# Fitting an antibody Fv to a SnoaL-like domain

A surface of mixed charge poses an awkward chemical problem: a side chain that complements one residue may repel the next, and polar groups stripped of water need new partners. This site, on a SnoaL-like domain protein from Mycolicibacterium, interleaved arginines and aspartates with histidines and a few nonpolar residues. Every structure and outcome here came from computational prediction, and none from measurement.

Target sequence: MTTAEQARALIGSFAEALNRRDASALASLFTEDADFVDFRGHWLRGRPAIRDGHIRAFDGLLAAGTTTWRDVTVDDLGHGLLVCHGLWTIAAHEHPDGSHVPERQGVITFLIESTADGLRIRAGQNTEQT

Starting Fv: VH: QVQLQQSRAELARPGASVKMSCKASGYTFPSKSIQWVKQRPGQALEWIGYIVIGDGYSKNNQKFKDKATLTADKSSSTAYMQLSSLTSDDSAVYYCARLTYGGSYWGQGTTLTVSS VL: DIVLTQSPAILSVTPGDSVSLSCRASQSVIDDLHWYQQRSHESPRLLITYTSYSASGIPSRFSGNGSGTDFTLNINSVETEDFGMYFCQQRFTEPYTFGGGTKLEIK

Predicted structure:
Amino acid sequence: MTTAEQARALIGSFAEALNRRDASALASLFTEDADFVDFRGHWLRGRPAIRDGHIRAFDGLLAAGTTTWRDVTVDDLGHGLLVCHGLWTIAAHEHPDGSHVPERQGVITFLIESTADGLRIRAGQNTEQT
Amino acid sequence: QVQLQQSRAELARPGASVKMSCKASGYTFPSKSIQWVKQRPGQALEWIGYIVIGDGYSKNNQKFKDKATLTADKSSSTAYMQLSSLTSDDSAVYYCARLTYGGSYWGQGTTLTVSS
Amino acid sequence: DIVLTQSPAILSVTPGDSVSLSCRASQSVIDDLHWYQQRSHESPRLLITYTSYSASGIPSRFSGNGSGTDFTLNINSVETEDFGMYFCQQRFTEPYTFGGGTKLEIK
Repeated sequence: MTTAEQARALIGSFAEALNRRDASALASLFTEDADFVDFRGHWLRGRPAIRDGHIRAFDGLLAAGTTTWRDVTVDDLGHGLLVCHGLWTIAAHEHPDGSHVPERQGVITFLIESTADGLRIRAGQNTEQT
Repeated sequence: QVQLQQSRAELARPGASVKMSCKASGYTFPSKSIQWVKQRPGQALEWIGYIVIGDGYSKNNQKFKDKATLTADKSSSTAYMQLSSLTSDDSAVYYCARLTYGGSYWGQGTTLTVSS
Repeated sequence: DIVLTQSPAILSVTPGDSVSLSCRASQSVIDDLHWYQQRSHESPRLLITYTSYSASGIPSRFSGNGSGTDFTLNINSVETEDFGMYFCQQRFTEPYTFGGGTKLEIK
């Protein structure tokens, strides 16, 4: 697989982990010292904080819904670094309490790093579009 | 509807350990985190930590790091909390809770009394 | 740790009065602030989540507002069933923390 194909697979795994509400699997996609800024602006520093932050989200605002990518772009910067953007959609659904959630959209910026164990997310920032 | 059934009241001596349970039933999400909360008589609630039943990952309040051990049994949807090296300060009601968007589901509480 | 400071500690009112309870965080929790009611000898009950969103089944006389560090729970026209303890909680970051509570009691 090319580096770009590996990056797309990693970003695919991110959505799969979200859709399973598997915070441990999600966090494993990151480097140990990675950063993630979630759609609420919460700055999660390090893999443990990324796991804990997504447990909070899966208990709350991300408890339901299916995330899909409208588009994924890959820009190989060289030196084992890539900048990627994932354009996500969460289809209209219901919260666990039955309340309606309209369709949501946003963009995640990923900084991806080559490591000895393959590509990992070094940093990410999620911006929800209103 | 989500229901949380906690184990019976406990009486223990100083220095002992106890293990209490919280069985979850009803509608649940893939991320089945169960919160544990302590309340001494007439006092505020204290967050002990949570456990994700599906994979056994837990996070403790640092205050309870050496006091409380959180475990789970996925097949029975049951969370456990073991309290060790008991003292009179551990006498309290202990709640398990499922805290979700728009809802909270609390067990009935397990009262622990530590006396000599 | 994020400290939540509730005031007043005790609020004595007559049924029908309208009241506001304060919760102040030692640092911003954005809007990740939740309000619970606890009647004597009962488990807590969620009233308001994410600052201002009513939990399922909660009477409309309960409302919340605020942001960042300053949050308010409002009870319009207190009913006899409303007497008890009220706690705020943040789940912005671990450890999750609760306020010390406000006791709402009959005057």

Binder residues carry the label HC (heavy chain) or LC (light chain), and unlabelled residues belong to the target. Numbering runs sequentially along each chain. Each variant was compared with the parent sequence, meaning the best design up to that point.

## CDR-L2 and the heavy-chain loops

LC p.Tyr53Thr changed a residue with no stable target contact. The edit was expected to hurt. Threonine made no contact either, so the effect was presumably indirect: HC Tyr101 lost its backbone hydrogen bond with Asp59 and LC Tyr50 left Leu61, although new contacts formed with Ala63 and Asp97.

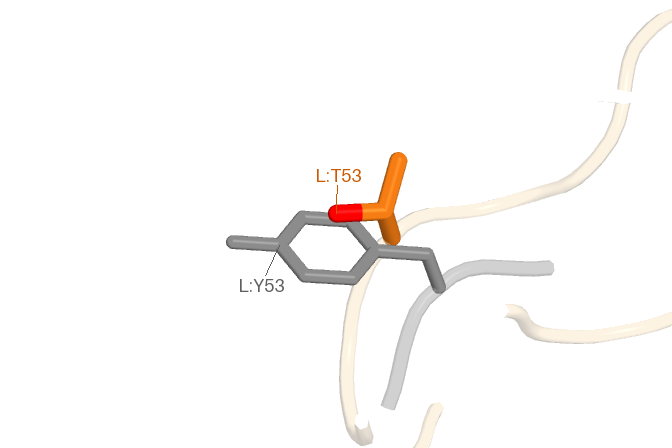
LC p.Tyr53Thr, with the old side chain gray and the new one orange; target residues, blue in these close-ups, are too distant to appear. The close-ups each come from a single predicted structure, whose polar contacts are dashed; the discussion ignores those that don't recur across predictions.

In HC p.Phe29Tyr/p.Ser31Asp/p.Arg98Lys/p.Tyr101Ser, only the first position lacked a steady contact. HC Ser31 lay against Arg21, HC Arg98 formed a salt bridge with Asp59, and HC Tyr101 bonded to the Asp59 backbone while covering Gly60, Leu61 and His95. Together the edits were expected to reduce affinity sharply. No reliable binding mode emerged. Losing the broad tyrosine ring was one plausible cause.

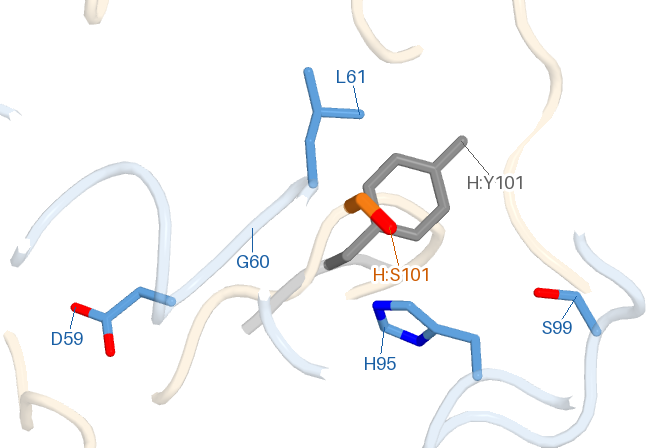
HC p.Tyr101Ser beside target Asp59, Gly60, Leu61, His95 and Ser99.

The next variant combined HC p.Ser31Lys/p.Val52Glu/p.Tyr57Ala with LC p.Phe92His. HC Ser31 touched Arg21, HC Val52 touched Ile55, and HC Tyr57 rested on Arg51 and Ile55 while hydrogen-bonding to Asp52. LC Phe92 met His42 and bonded through its backbone to Arg56. This set was expected to hurt badly, and the complex could not be modelled with confidence. Lysine beside an arginine and glutamate against an isoleucine were both chemically suspect.

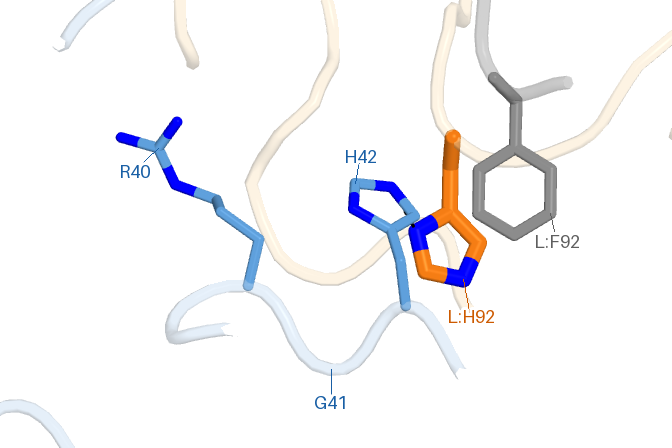
LC p.Phe92His near target Arg40, Gly41 and His42.

HC p.Thr100Arg replaced a residue that only grazed Asp59. A large loss of affinity was predicted. With no dependable pose, the cause remained unclear, but an opposite charge near Asp59 was evidently not enough.

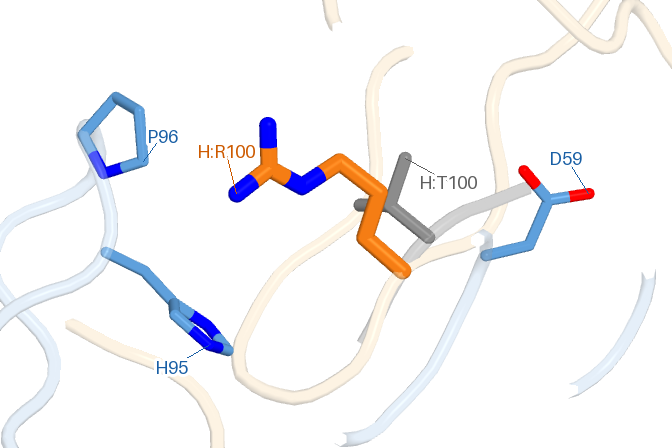
HC p.Thr100Arg with target Asp59, His95 and Pro96.

## CDR-H2 and the helix bearing Ile55

HC p.Tyr57Arg exchanged the ring that lay on Arg51 and Ile55 and hydrogen-bonded to Asp52. On its own, it was expected to hurt severely. The binder's placement became uncertain. Arginine might have paired with Asp52, but it probably replaced the ring's packing poorly and brought positive charge close to Arg51.

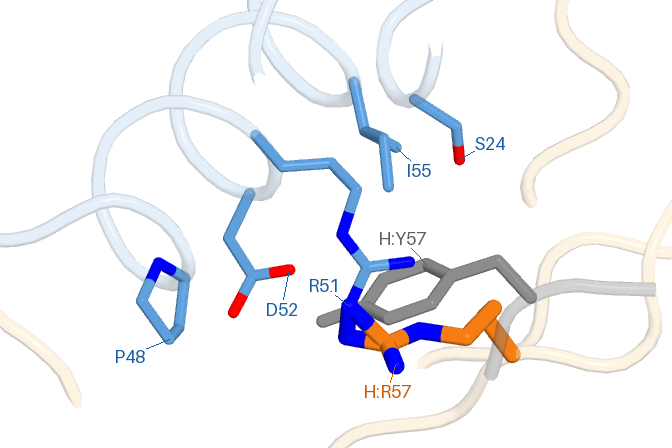
HC p.Tyr57Arg among target Ser24, Pro48, Arg51, Asp52 and Ile55.

HC p.Ser33Met/p.Tyr57Ile came with LC p.Tyr50Phe/p.Tyr96Asn. Besides the HC Tyr57 contacts, this involved the hydrogen bond from HC Ser33 to Asp59, the packing of LC Tyr50 on Arg40 and Leu61, and that of LC Tyr96 on Arg56. Affinity was expected to fall steeply. The binder shifted, with methionine against Ile55, Arg56 and Asp59. Isoleucine still reached Arg51 and Ile55, phenylalanine kept only Arg40, and asparagine held nothing. Both HC tyrosine hydrogen bonds to Asp52 disappeared, suggesting that nonpolar packing could not substitute for the polar network.

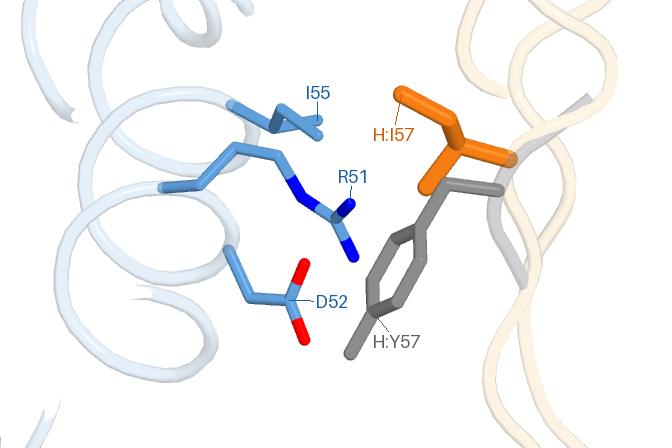
HC p.Tyr57Ile with target Arg51, Asp52 and Ile55, the old binder superimposed on the new pose.

## CDR-L3 and its heavy-chain neighbours

LC p.Thr51Ala/p.Arg91Asp altered a threonine without stable contacts and an arginine that brushed Arg56. The pair was expected to enhance affinity and became the parent sequence. Alanine touched nothing, while aspartate made a backbone hydrogen bond to Arg56. Nearby, LC Asp32 gained a salt bridge with Arg40 and a hydrogen bond to His42. Reversing a positive charge beside two target arginines was the likelier explanation, though neither edit was tried alone.

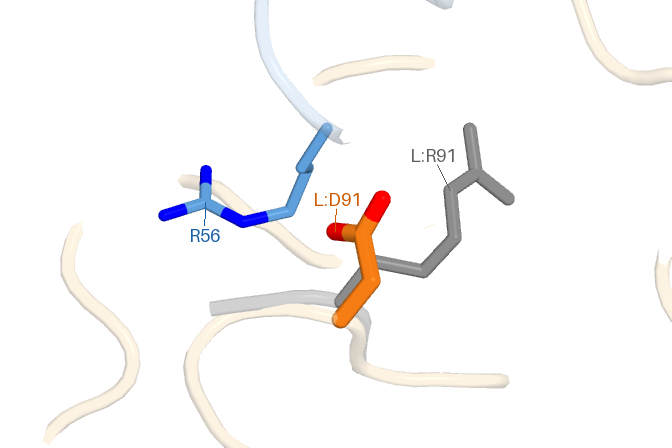
LC p.Arg91Asp next to target Arg56.

HC p.Tyr101Met and LC p.Phe92Leu replaced two rings, the first on Gly60, Leu61 and His95, the second on His42. They were expected to hurt considerably. Methionine retained Leu61 and His95 but lost Gly60, leucine still met His42, and HC Ser33 lost a backbone bond to Asp59. Flat aromatic faces may have fitted these surfaces better than aliphatic chains.

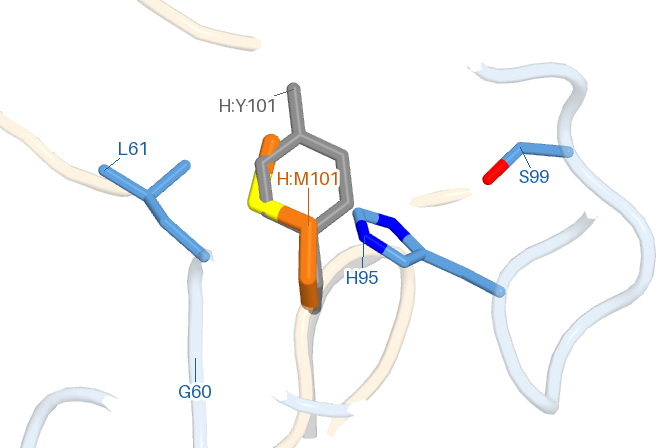
HC p.Tyr101Met with target Gly60, Leu61, His95 and Ser99.

In HC p.Phe29His/p.Ser33Arg, the old phenylalanine scarcely reached Ala63, whereas the serine bonded to Asp59 through both backbone and side chain. The variant was expected to reduce affinity greatly. No trustworthy pose was found, perhaps because arginine could not fit where serine had sat.

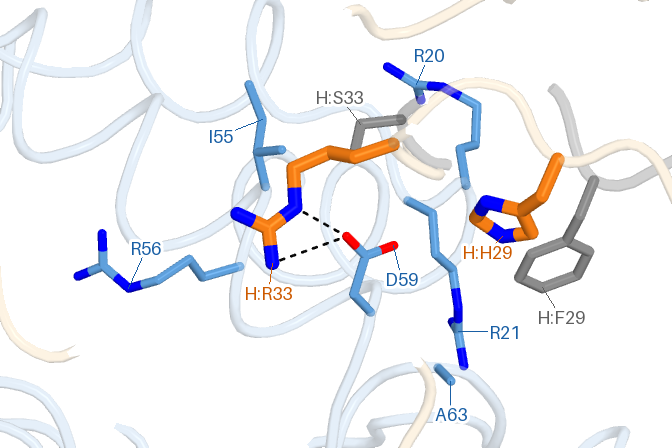
HC p.Ser33Arg/p.Phe29His with target Arg20, Arg21, Ile55, Arg56, Asp59 and Ala63.

LC p.Glu94Pro removed a carboxylate lying close to that of Asp52. This edit was expected to help, and it was carried forward. Proline packed against Asp52 and LC Ile30 reached Arg40, although a few light-chain contacts lapsed. Relief of charge repulsion probably explained the gain, possibly aided by a stiffer loop.

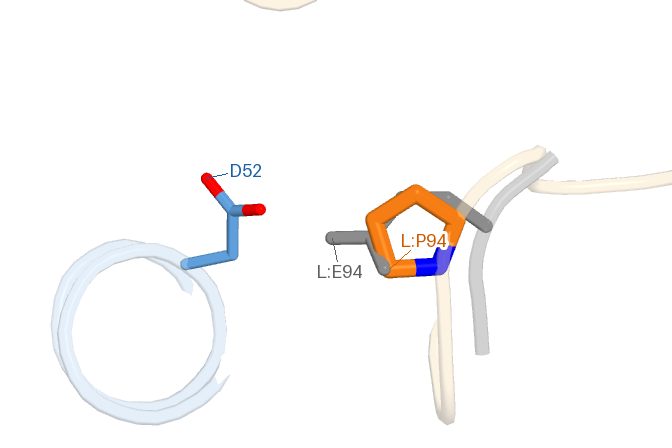
LC p.Glu94Pro beside target Asp52.

HC p.Leu99Ala/p.Ser104Ala was paired with LC p.Asp91Tyr/p.Phe92Tyr. HC Leu99 skimmed Asp59, HC Ser104 had no steady partner, LC Asp91 packed and backbone-bonded to Arg56, and LC Phe92 lay on His42. The combination was expected to hurt. Yet HC Ala99 packed on Asp59, LC Tyr91 added a hydrogen bond to Asp59, and LC Tyr92 added backbone bonds to His42 and Arg56. These may not have repaid the loss of negative charge near Arg56.

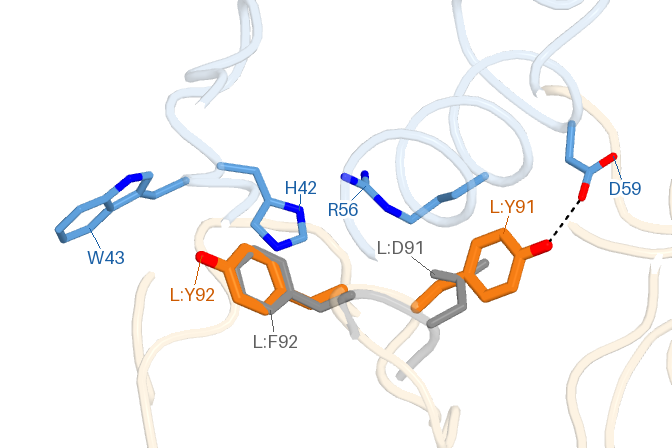
LC p.Phe92Tyr/p.Asp91Tyr with target His42, Trp43, Arg56 and Asp59.

## The tyrosines and CDR-L1

HC p.Tyr50Trp/p.Tyr57Thr/p.Tyr101His accompanied LC p.Ile30Val. The first two tyrosines bonded to Asp52 and packed on Ile55, the third covered the stretch from Asp59 to Leu61 along with His95, and the isoleucine touched Arg40 and His42. A major drop in affinity was expected. The pose was unresolved, so blame could not be divided, but HC p.Tyr57Thr again removed a ring that had appeared important.

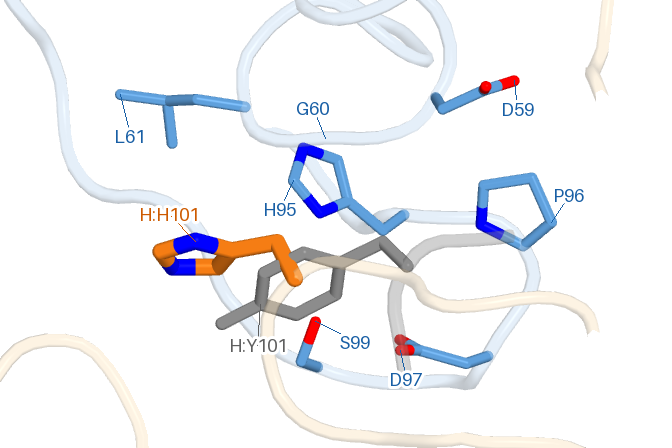
HC p.Tyr101His with target Asp59, Gly60, Leu61, His95, Pro96, Asp97 and Ser99.

HC p.Ser33Gly/p.Tyr50His/p.Tyr57Thr was joined by LC p.Asp32Asn. The serine had bonded to Asp59, the tyrosines to Asp52, and the aspartate had bridged Arg40 and Arg56. These edits were expected to hurt heavily. No convincing complex formed in the prediction, plausibly because polar anchors on both chains were removed at once.

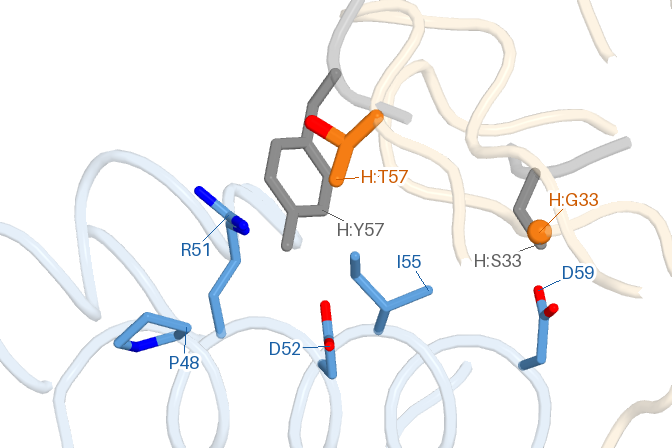
HC p.Tyr57Thr/p.Ser33Gly with target Pro48, Arg51, Asp52, Ile55 and Asp59.

Another variant carried HC p.Ser31Asp/p.Thr100Asn and LC p.Ile30Ser/p.Tyr50Ile. HC Ser31 and LC Tyr50 packed on Arg21 and Leu61, respectively, and bonded to their backbones. HC Thr100 grazed Asp59, and LC Ile30 touched Arg40 and His42. Much weaker binding was predicted. Aspartate only skimmed Arg20 and Arg21, asparagine added nothing, serine lost contact, and isoleucine met Arg40 instead of Leu61. Losing close packing and two bonds to the target backbone probably contributed.

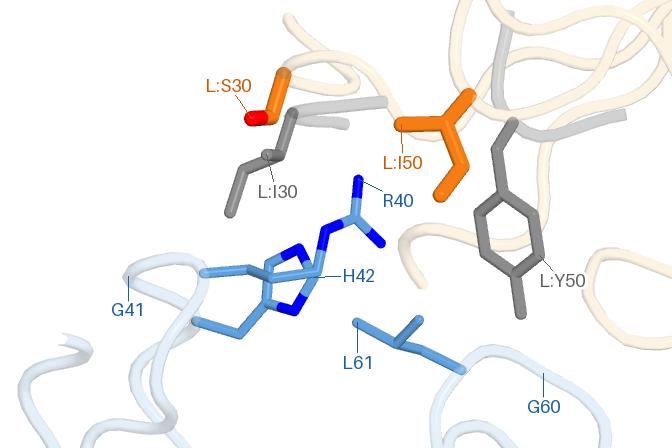
LC p.Tyr50Ile/p.Ile30Ser with target Arg40, Gly41, His42, Gly60 and Leu61.

## CDR-H1 and the rim of the site

HC p.Phe29Thr/p.Lys32Ser/p.Thr100Tyr and LC p.Thr93Asp changed lightly engaged positions: HC Lys32 and HC Thr100 just reached Asp59, and the others had no steady contact. The set was expected to enhance affinity and became the parent sequence. HC Thr29 packed on Arg21, HC Ser32 stayed marginal, HC Tyr100 covered Asp59 and Pro96, and LC Asp93 hydrogen-bonded to His42. HC Pro30 also met Asp22, and HC Ser31 gained bonds to the Arg21 and Ala23 backbones. The benefit seemed to come from widening the interface while keeping its anchors, with no single edit isolated.

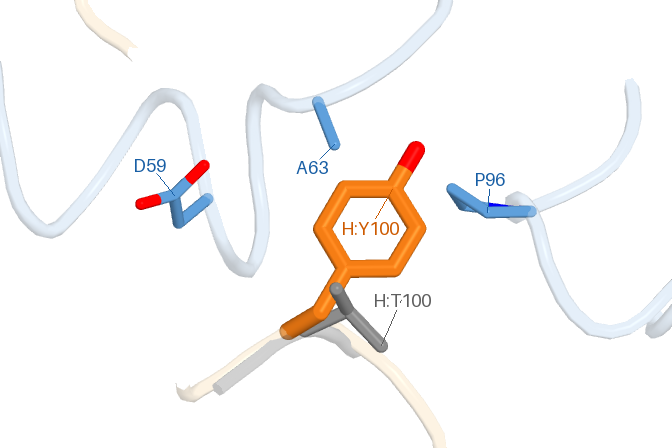
HC p.Thr100Tyr with target Asp59, Ala63 and Pro96.

LC p.Asp32Trp/p.Pro94Arg replaced a salt-bridge partner of Arg40 and the proline against Asp52. It was expected to hurt markedly. Tryptophan packed on His42, arginine lay against Asp52 without forming a salt bridge, and several CDR-H3 contacts vanished. Giving up an ion pair and adding positive charge near the target arginines was a likely cost.

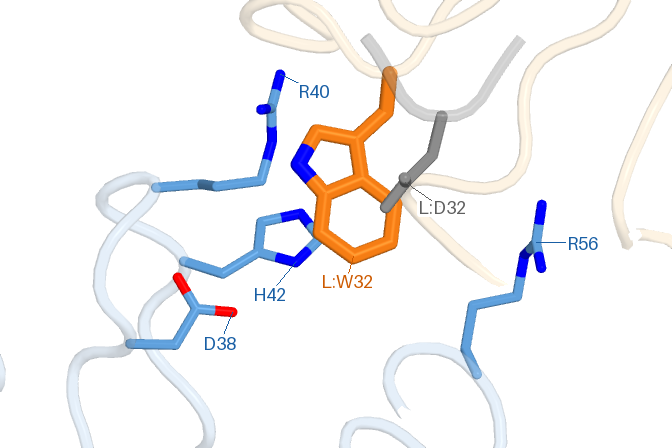
LC p.Asp32Trp with target Asp38, Arg40, His42 and Arg56.

HC p.Ser31Gly/p.Tyr50Phe/p.Leu99Trp came with LC p.Asp31Arg. HC Ser31 bonded to Arg21 and Ala23, HC Tyr50 to Asp52, and HC Leu99 through its backbone to Arg56, while LC Asp31 bridged Arg40. Affinity was expected to stay about the same, and the parent sequence was retained. Glycine made only faint contact, phenylalanine kept just Ile55, and arginine found no partner. Tryptophan added packing on Arg56, which may have compensated, but the contacts did not fully explain this tolerance.

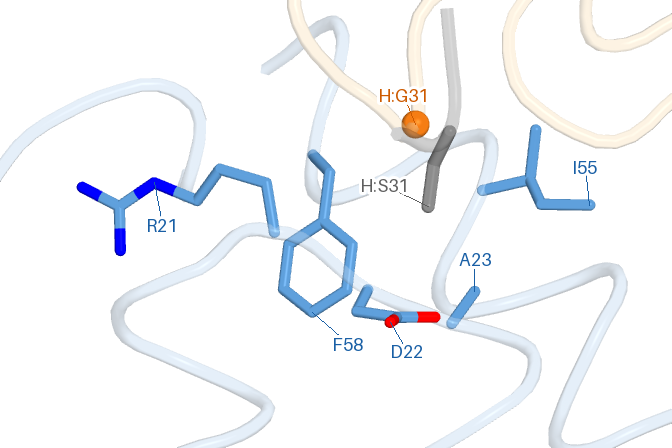
HC p.Ser31Gly with target Arg21, Asp22, Ala23, Ile55 and Phe58.

## The interface as a whole

The best design combined HC p.Phe29Thr/p.Lys32Ser/p.Thr100Tyr with LC p.Thr51Ala/p.Arg91Asp/p.Thr93Asp/p.Glu94Pro. It was expected to bind far better than the starting Fv, and its interface was modelled with confidence.

Final Fv: VH: QVQLQQSRAELARPGASVKMSCKASGYTTPSSSIQWVKQRPGQALEWIGYIVIGDGYSKNNQKFKDKATLTADKSSSTAYMQLSSLTSDDSAVYYCARLYYGGSYWGQGTTLTVSS VL: DIVLTQSPAILSVTPGDSVSLSCRASQSVIDDLHWYQQRSHESPRLLITYASYSASGIPSRFSGNGSGTDFTLNINSVETEDFGMYFCQQDFDPPYTFGGGTKLEIK

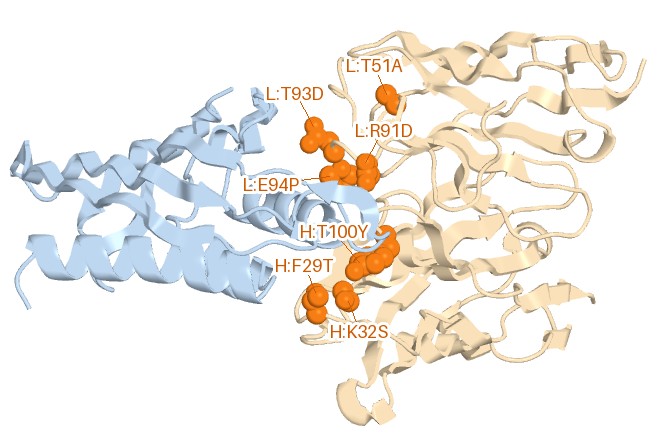
The final complex, with the target pale blue, the binder pale orange and side chains that differ from the start as orange spheres.

The predictions favored tyrosine at HC 57, spanning Arg51, Asp52 and Ile55, and at HC 101, covering the region around Leu61 and His95. Every variant that replaced either fared far worse, although only HC 57 was edited alone. HC Arg98 and HC Lys59 supplied salt bridges to Asp59 and Asp52, HC Tyr100 extended the packing to Pro96, and small residues were favored at HC 33.

On the light chain, the predictions favored aspartates facing Arg40, His42 and Arg56, at LC 32, 91 and 93, with LC Asp91 forming a salt bridge to Arg56 in the final model. Beside Asp52 they favored a neutral proline at LC 94. The HC Ser31 and HC Tyr50 hydrogen bonds and the LC Asp31 salt bridge appeared more negotiable. The changes to avoid were stripping the central rings, placing like charges together, and adding arginine merely because a target aspartate lay nearby.